# Substitutions in a nanobody against a DUF503 protein

The target is a bacterial DUF503 domain-containing protein.

Target sequence: MVVGLITWELHLEGCRSLKDKRHVLKSLKDRLHNRFNVSAAETAHQDLWQRAELTACVVSNERGHAENVLREADRLVDGAAGARIVDTSTSFL

Starting nanobody, numbered sequentially along the chain: DVQLVESGGGLVQPGGSLRLSCAASGFTFSTAIEGWFRQAPGKEREFIGAIFVKGGSPFYAVSEKGRFTISRDNSKNTLYLQMNSLRPEDTAVYYCAAILMSSRSRIPKSYWGQGTLVTVSS

Co-folded model of the target and the binder:
């Protein structure tokens, strides 16, 4: 059993309030959950309008499956409107 | 230095309850997920569940049957595992663990406690 984690640093250029930011992040979290059955949360920068740290987590019996899920999640976030990836990192337990 | 210290393990009768604590210190972090694992003798380490330190609800392994509850007290920097309706099969060393990405390094690192033994026996 492995736990895979991916963290994105995001720039949210179009956000002009925390409400705008929550809307963008909710859309991302919902899409990640629906496509990949991952848990996701904003893990830093909660008080900033145009910056977010978004983290997603997958649990799998197989390391290779977890790696594939994180790769596909990264592609989803990279293609999303309203957010631009500044940096990405991954780790496993 | 980051330290995770588990406590609250011990001997409990089947059907009983136990609350484990994991005190964390030495954190400077931008990302934190904390969770519980267990390892029975001769078996692989098993994930129980985890919680995002900021803004998160707990989540659990698919195999978890709803007997265990994870919570966190951020004012005490302490993670909890409430275990109810304990069975002999729950006998294991219980570990807390964290993945942190500090603002200093930007490389996520895993941290593990030394474990606390839970024995469920008549």

Every structure and every change in binding described here is a prediction, not a measurement.

## S110V

The binder's S110, in CDR3, only grazes the target's F92 and L93. Carrying S110V, the binder is predicted to interact more weakly than its parent, the starting design, which stays in place. V110 brushes only L93, and although the binder's R106 gains a hydrogen bond, its I33 loses target C57 and its F37 loses target V3 and L93. These hydrophobic losses elsewhere may explain the result.

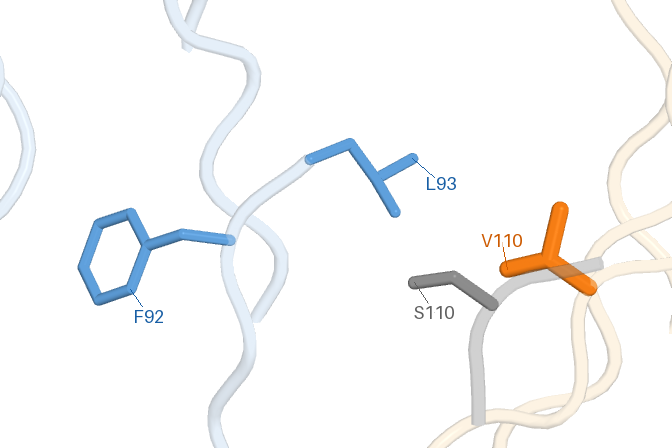
S110V beside target F92 and L93, with the old side chain gray, the new one orange and target residues blue. Only one of the repeated predictions is pictured each time, with dashes for its possible hydrogen bonds; the text goes by what most predictions agree on, which may be fewer bonds.

## K54R and I99V

In CDR2, K54 lightly touches target A41, E42, T43 and Q46, while I99 in CDR3 rests against target L5 and L93. The predicted effect of K54R with I99V is neutral, so the parent stays. R54 skims only Q46, and the shorter V99 keeps L93 but loses L5, suggesting that this contact is dispensable here.

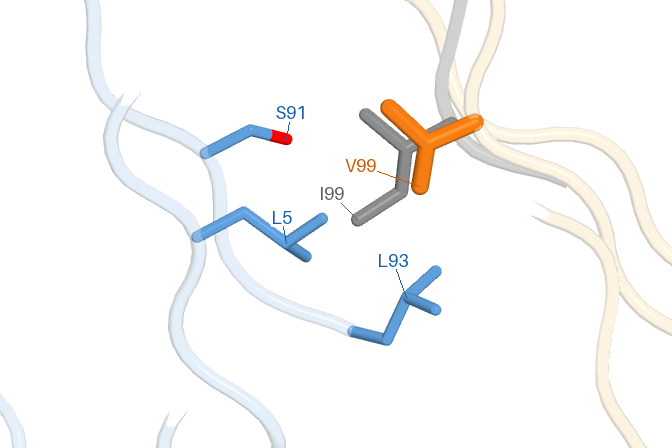
I99V with target L5, S91 and L93.

## S30N

S30, in CDR1, makes glancing contact with target T43. After S30N, the modelled interface is plausibly as stable as before, and the parent is retained. N30 has no lasting partner. The binder's K54 settles against T43 while its R106 loses a salt bridge to target D87, changes that may offset each other.

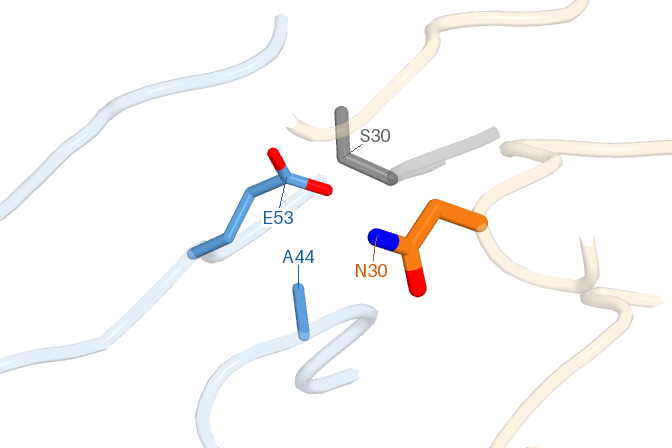
S30N with target A44 and E53.

## F52Y

F52, in CDR2, lies across the target's strand residues S39, A40, A41, T43 and T55. F52Y weakens predicted affinity and is dropped. The binder adopts a different pose, with Y52 contacting target T7 and T43 and hydrogen-bonding to T7. The original site may have no comfortable place for the added hydroxyl.

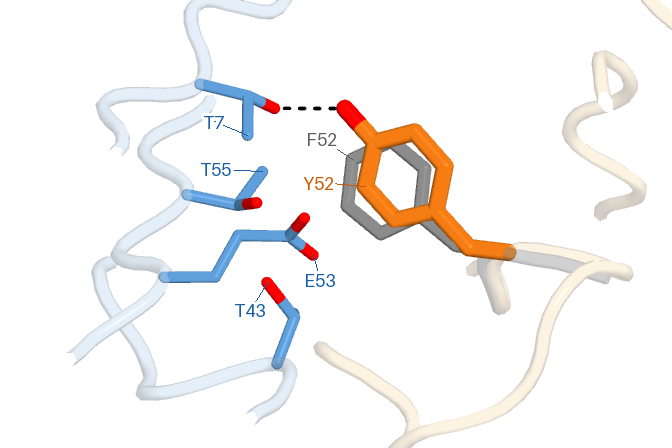
F52Y with target T7, T43, E53 and T55, the old binder overlaid on the new pose.

## K54N

The binder's K54 sits loosely beside target A41, E42, T43 and Q46. In the prediction, K54N looks like a step backward, and the lysine stays. N54 hydrogen-bonds to the backbone of T43, so the contacts do not explain the loss. An added hydrogen bond need not be a net gain, since both partners must give up bonds to water.

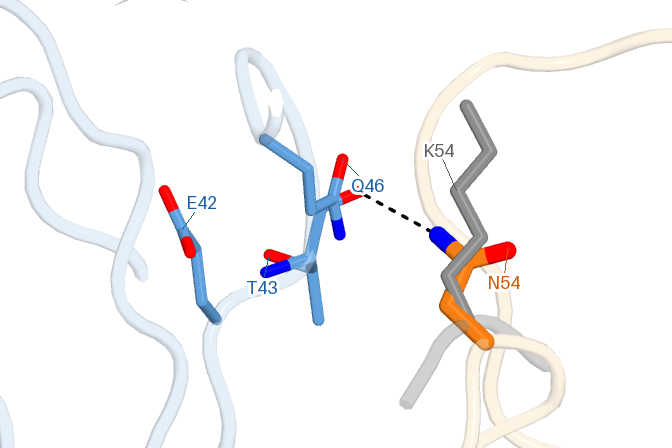
K54N with target E42, T43 and Q46.

## T31N

T31, in CDR1, forms a hydrogen bond with target E53. With T31N, the computed interaction is weaker than the parent's, and the candidate is set aside. No reliable pose emerges, so its contacts cannot be read. Asparagine can also hydrogen-bond, but its different reach and shape may fit less well.

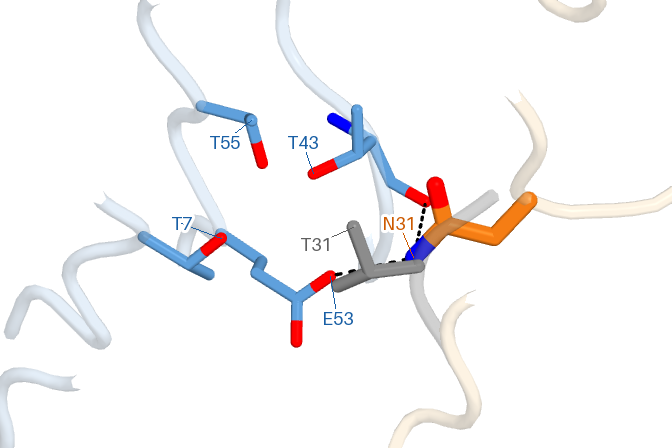
T31N with target T7, T43, E53 and T55.

## F52M and F59Y

Both rings belong to CDR2: F52 covers target S39, A40, A41, T43 and T55, and F59 meets S39 and C57. The predicted effect of F52M with F59Y is negative, so neither is kept. M52 now touches target S39, A56 and C57, while Y59 shifts to V59. A flexible methionine may cover these strands less well than a flat ring, though either substitution could be responsible.

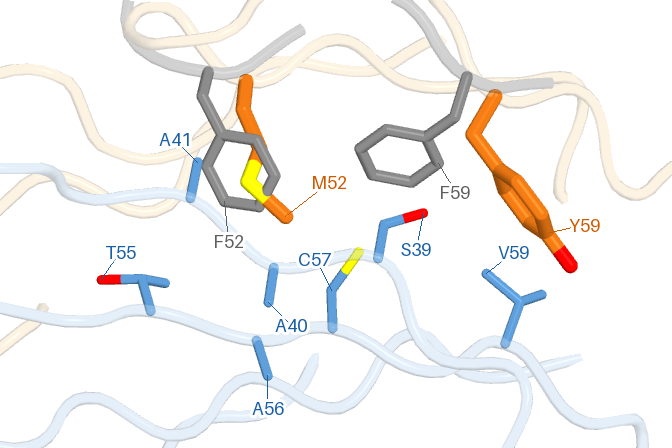
F52M and F59Y with target S39, A40, A41, T55, A56, C57 and V59.

## P108L

P108, in CDR3, rests on target S91 alone. The modelled interface after P108L is plausibly more stable, and this candidate becomes the parent. L108 reaches target L5, S89, T90 and S91, while the binder's F52 picks up C57 and its K54 closes on T43. Leucine projects farther than proline and probably buries more of the strand surface.

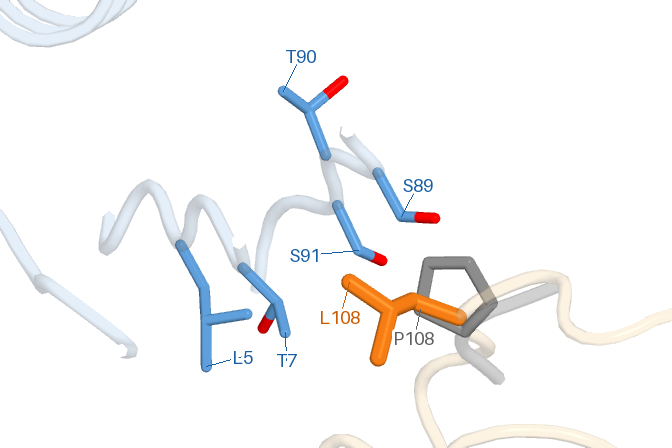
P108L with target L5, T7, S89, T90 and S91.

## F52I and L108N

The parent's F52 contacts target S39, A40, A41, T55 and C57, and its L108 contacts L5, S89, T90 and S91. Together, F52I and L108N greatly weaken predicted affinity and are discarded. The binder can no longer be placed with confidence. Losing an aromatic ring at one patch while making another polar may undermine both, but their shares cannot be separated.

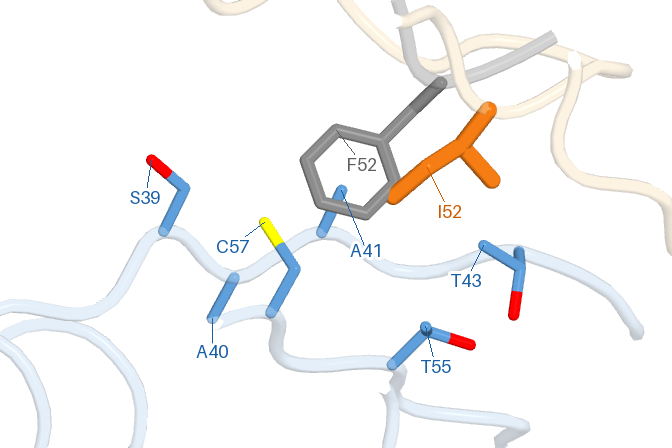
F52I with target S39, A40, A41, T43, T55 and C57.

## T31I, K54L, I99V and K109Y

The binder's T31 hydrogen-bonds to target E53, and K54 leans on T43. In CDR3, I99 meets target L5, S91, F92 and L93, and K109 grazes S91. Combining T31I, K54L, I99V and K109Y looks like a large step backward in the prediction, so the parent stands.

I31 and Y109 find no steady partner, L54 makes only faint contacts, and V99 keeps just L5 and L93. The binder's F52 and L108 also lose target C57 and L5, respectively. Isoleucine lacks the hydroxyl for the E53 bond, one plausible cost among several.

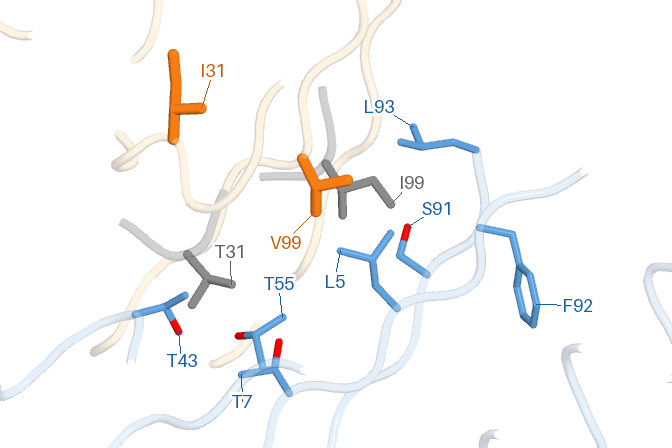
I99V and T31I with target L5, T7, T43, T55, S91, F92 and L93.

## A32I

A32, in CDR1, has no consistent contact with the target. Carrying A32I, the binder is predicted to interact far more strongly, and it becomes the parent. I32 sits against target T43 and T55, and the binder's M101 gains target E53, although its L108 loses L5. The larger branched side chain probably fills space that alanine leaves empty, and threonine methyl groups can offer it a nonpolar surface.

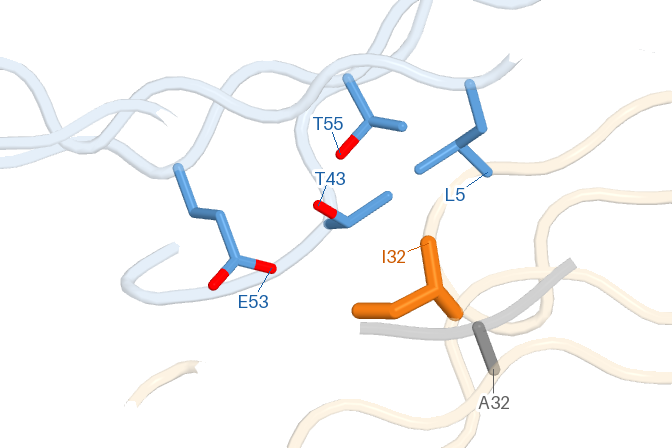
A32I with target L5, T43, E53 and T55.

## I99V

The binder's I99 now touches target L5, S91 and L93. The computed effect of I99V alone is neutral, and the parent keeps its isoleucine. V99 holds L5 and L93, while the binder's F52, M101 and L108 shed some contacts. A smaller branched side chain seems sufficient for this pair of leucines.

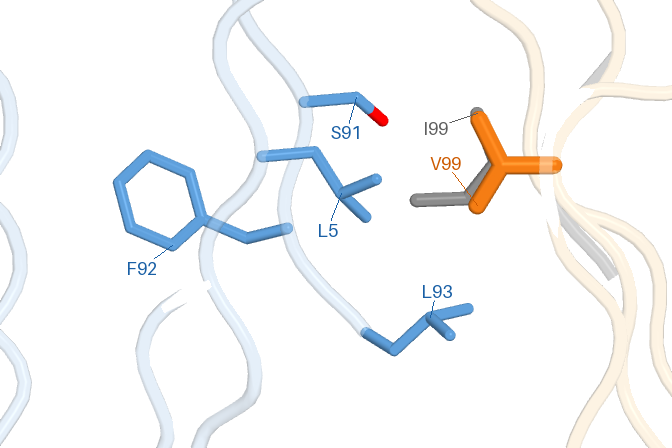
I99V with target L5, S91, F92 and L93.

## I32N

The binder's I32 lies against target T43 and T55. After I32N, the modelled interface is plausibly much less stable, so I32 stays. N32 makes no lasting contact, and gains by the binder's I99 and L108 do not compensate. Asparagine is not much smaller than isoleucine, which suggests that this site needs nonpolar character as well as bulk.

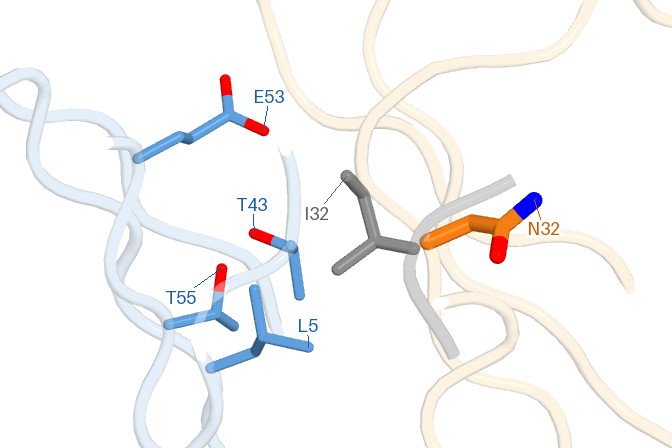
I32N with target L5, T43, E53 and T55.

## K54I, R106L, L108I and S110N

The binder's K54 rests on target T43. In CDR3, R106 forms salt bridges with target E9 and D87 but lies near the like-charged target R51. The binder's L108 covers target T7, S89, T90 and S91, and its S110 brushes F92 and L93. Together, K54I, R106L, L108I and S110N sharply weaken predicted affinity, and none is carried forward.

L106 still touches E9 and D87 but cannot form salt bridges, I108 retains only S89, and I54 loosens from T43. N110 gains hydrogen bonds to S91 and the F92 backbone and settles on L93. The lost packing and charge pairing probably outweigh those gains, though no single substitution can be blamed.

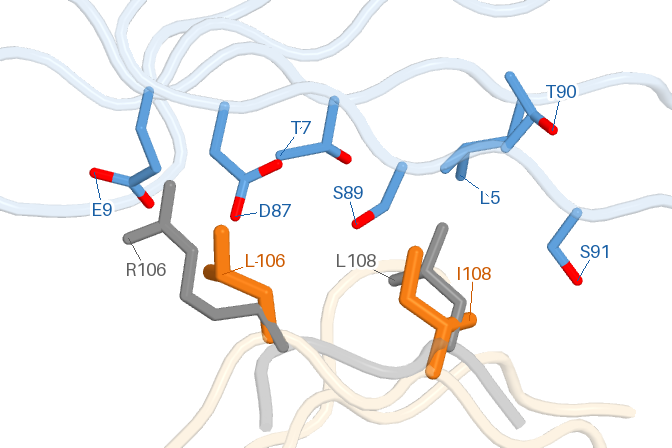
R106L and L108I with target L5, T7, E9, D87, S89, T90 and S91.

## R106F and S110P

The parent's R106 again pairs with target E9 and D87 near R51, and its S110 skims F92 and L93. R106F with S110P looks like an improvement in the prediction, giving a new parent. F106 spreads across target T7, W8, E9, D87, T88 and S89, while P110 touches the target only lightly. The binder's I32 and L108 both gain target L5, and the L108 backbone hydrogen-bonds to S89, although M101 loses target E53.

A broad ring may repay the lost salt bridges by covering more surface than leucine does, while avoiding repulsion from R51. Proline may also stiffen the loop, so the credit belongs to the pair.

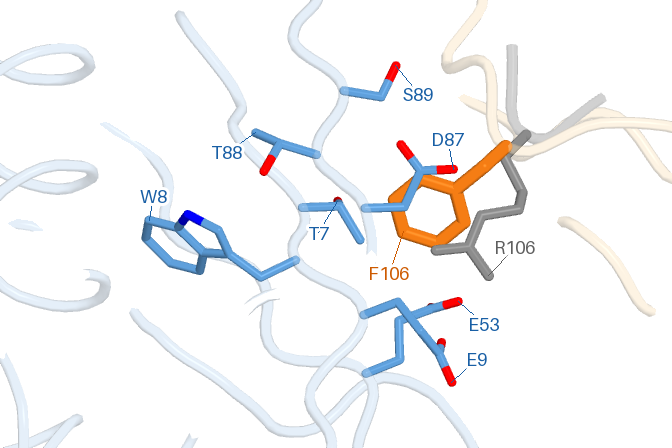
R106F with target T7, W8, E9, E53, D87, T88 and S89.

## I107R

I107, in CDR3, only just reaches target S89. With I107R, the predicted interaction matches that of the parent, which is retained. R107 makes the same faint contact, so this side chain probably contributes little despite its well-engaged neighbours.

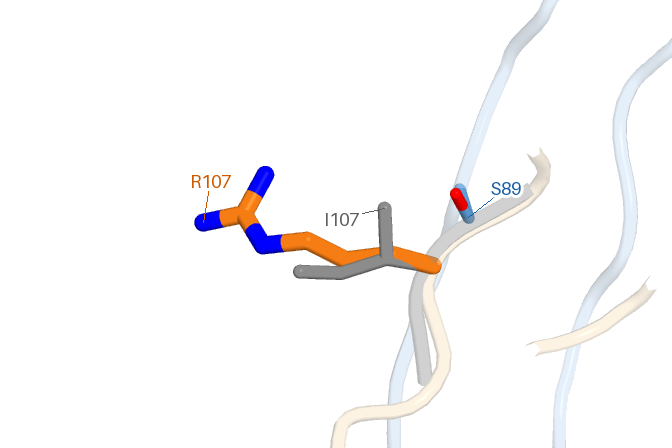
I107R with target S89.

## I33L, P58T, L100T and S103R

I33, in CDR1, sits against target L5 and C57, whereas P58 in CDR2 and L100 and S103 in CDR3 have no steady target partners. The predicted effect of I33L, P58T, L100T and S103R is positive, and all four enter the parent.

L33 keeps L5 and C57, and T58 and T100 remain unengaged. R103 forms a salt bridge with target E53 and a hydrogen bond to the backbone of T43, while the binder's I32, K54 and I99 give up some packing. The long, positively charged arginine is the likeliest source of the gain, but no candidate tests it alone.

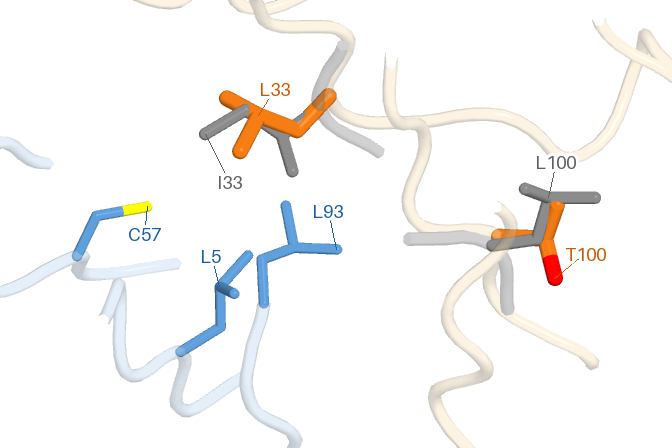
I33L and L100T with target L5, C57 and L93.

## S57N

S57, in CDR2, lightly touches target A41. In the prediction, S57N looks like a wash, and the parent stays. N57 grazes the same alanine, whose methyl side chain presumably offers little to either polar residue.

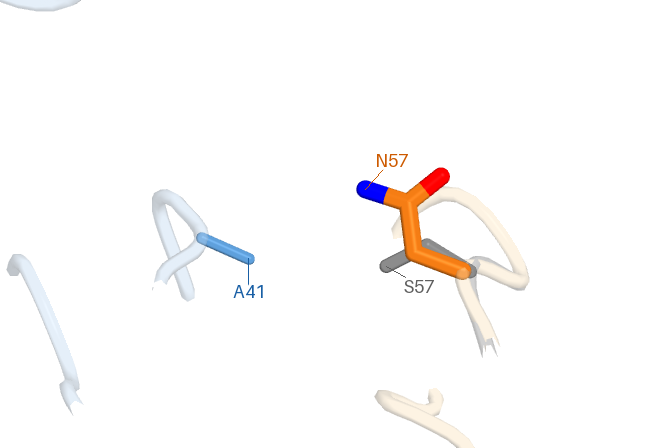
S57N with target A41.

## The final design and what the target favors

The best design carries A32I, I33L, P58T, L100T, S103R, R106F, P108L and S110P. It is predicted to bind far better than the starting nanobody, and its interface is modelled with confidence.

Final sequence: DVQLVESGGGLVQPGGSLRLSCAASGFTFSTILEGWFRQAPGKEREFIGAIFVKGGSTFYAVSEKGRFTISRDNSKNTLYLQMNSLRPEDTAVYYCAAITMSRRSFILKPYWGQGTLVTVSS

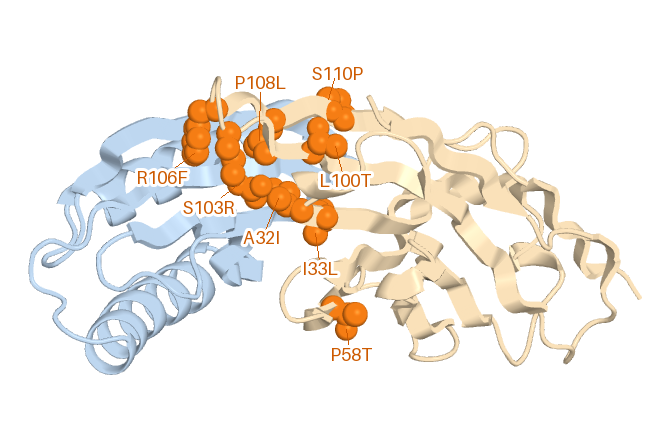
The final complex, with the target pale blue, the binder pale orange and side chains that differ from the start as orange spheres.

The predictions favor a binder that covers the target's strands with nonpolar side chains. That means isoleucine at binder position 32 against target T43 and T55, phenylalanine at 52 over the patch around S39 and A41, and leucine at 108 across L5 and S89 to S91. Phenylalanine at 106, spanning target T7 to E9 and D87 to S89, and arginine at 103, paired with target E53, also appear favorable, though each arrives with other substitutions.

The binder's L33, F59 and I99, with framework F37, F47 and W112, complete the hydrophobic cover of target V3, L5, C57, V59 and L93. Valine serves about equally at binder position 99, and the substitutions tried at 30, 57 and 107 make little predicted difference.

The predictions disfavor asparagine at binder positions 31, 32 and 54, and valine at 110. Every candidate that replaces the binder's T31, F52 or L108 also fares worse, so even conservative changes there deserve caution.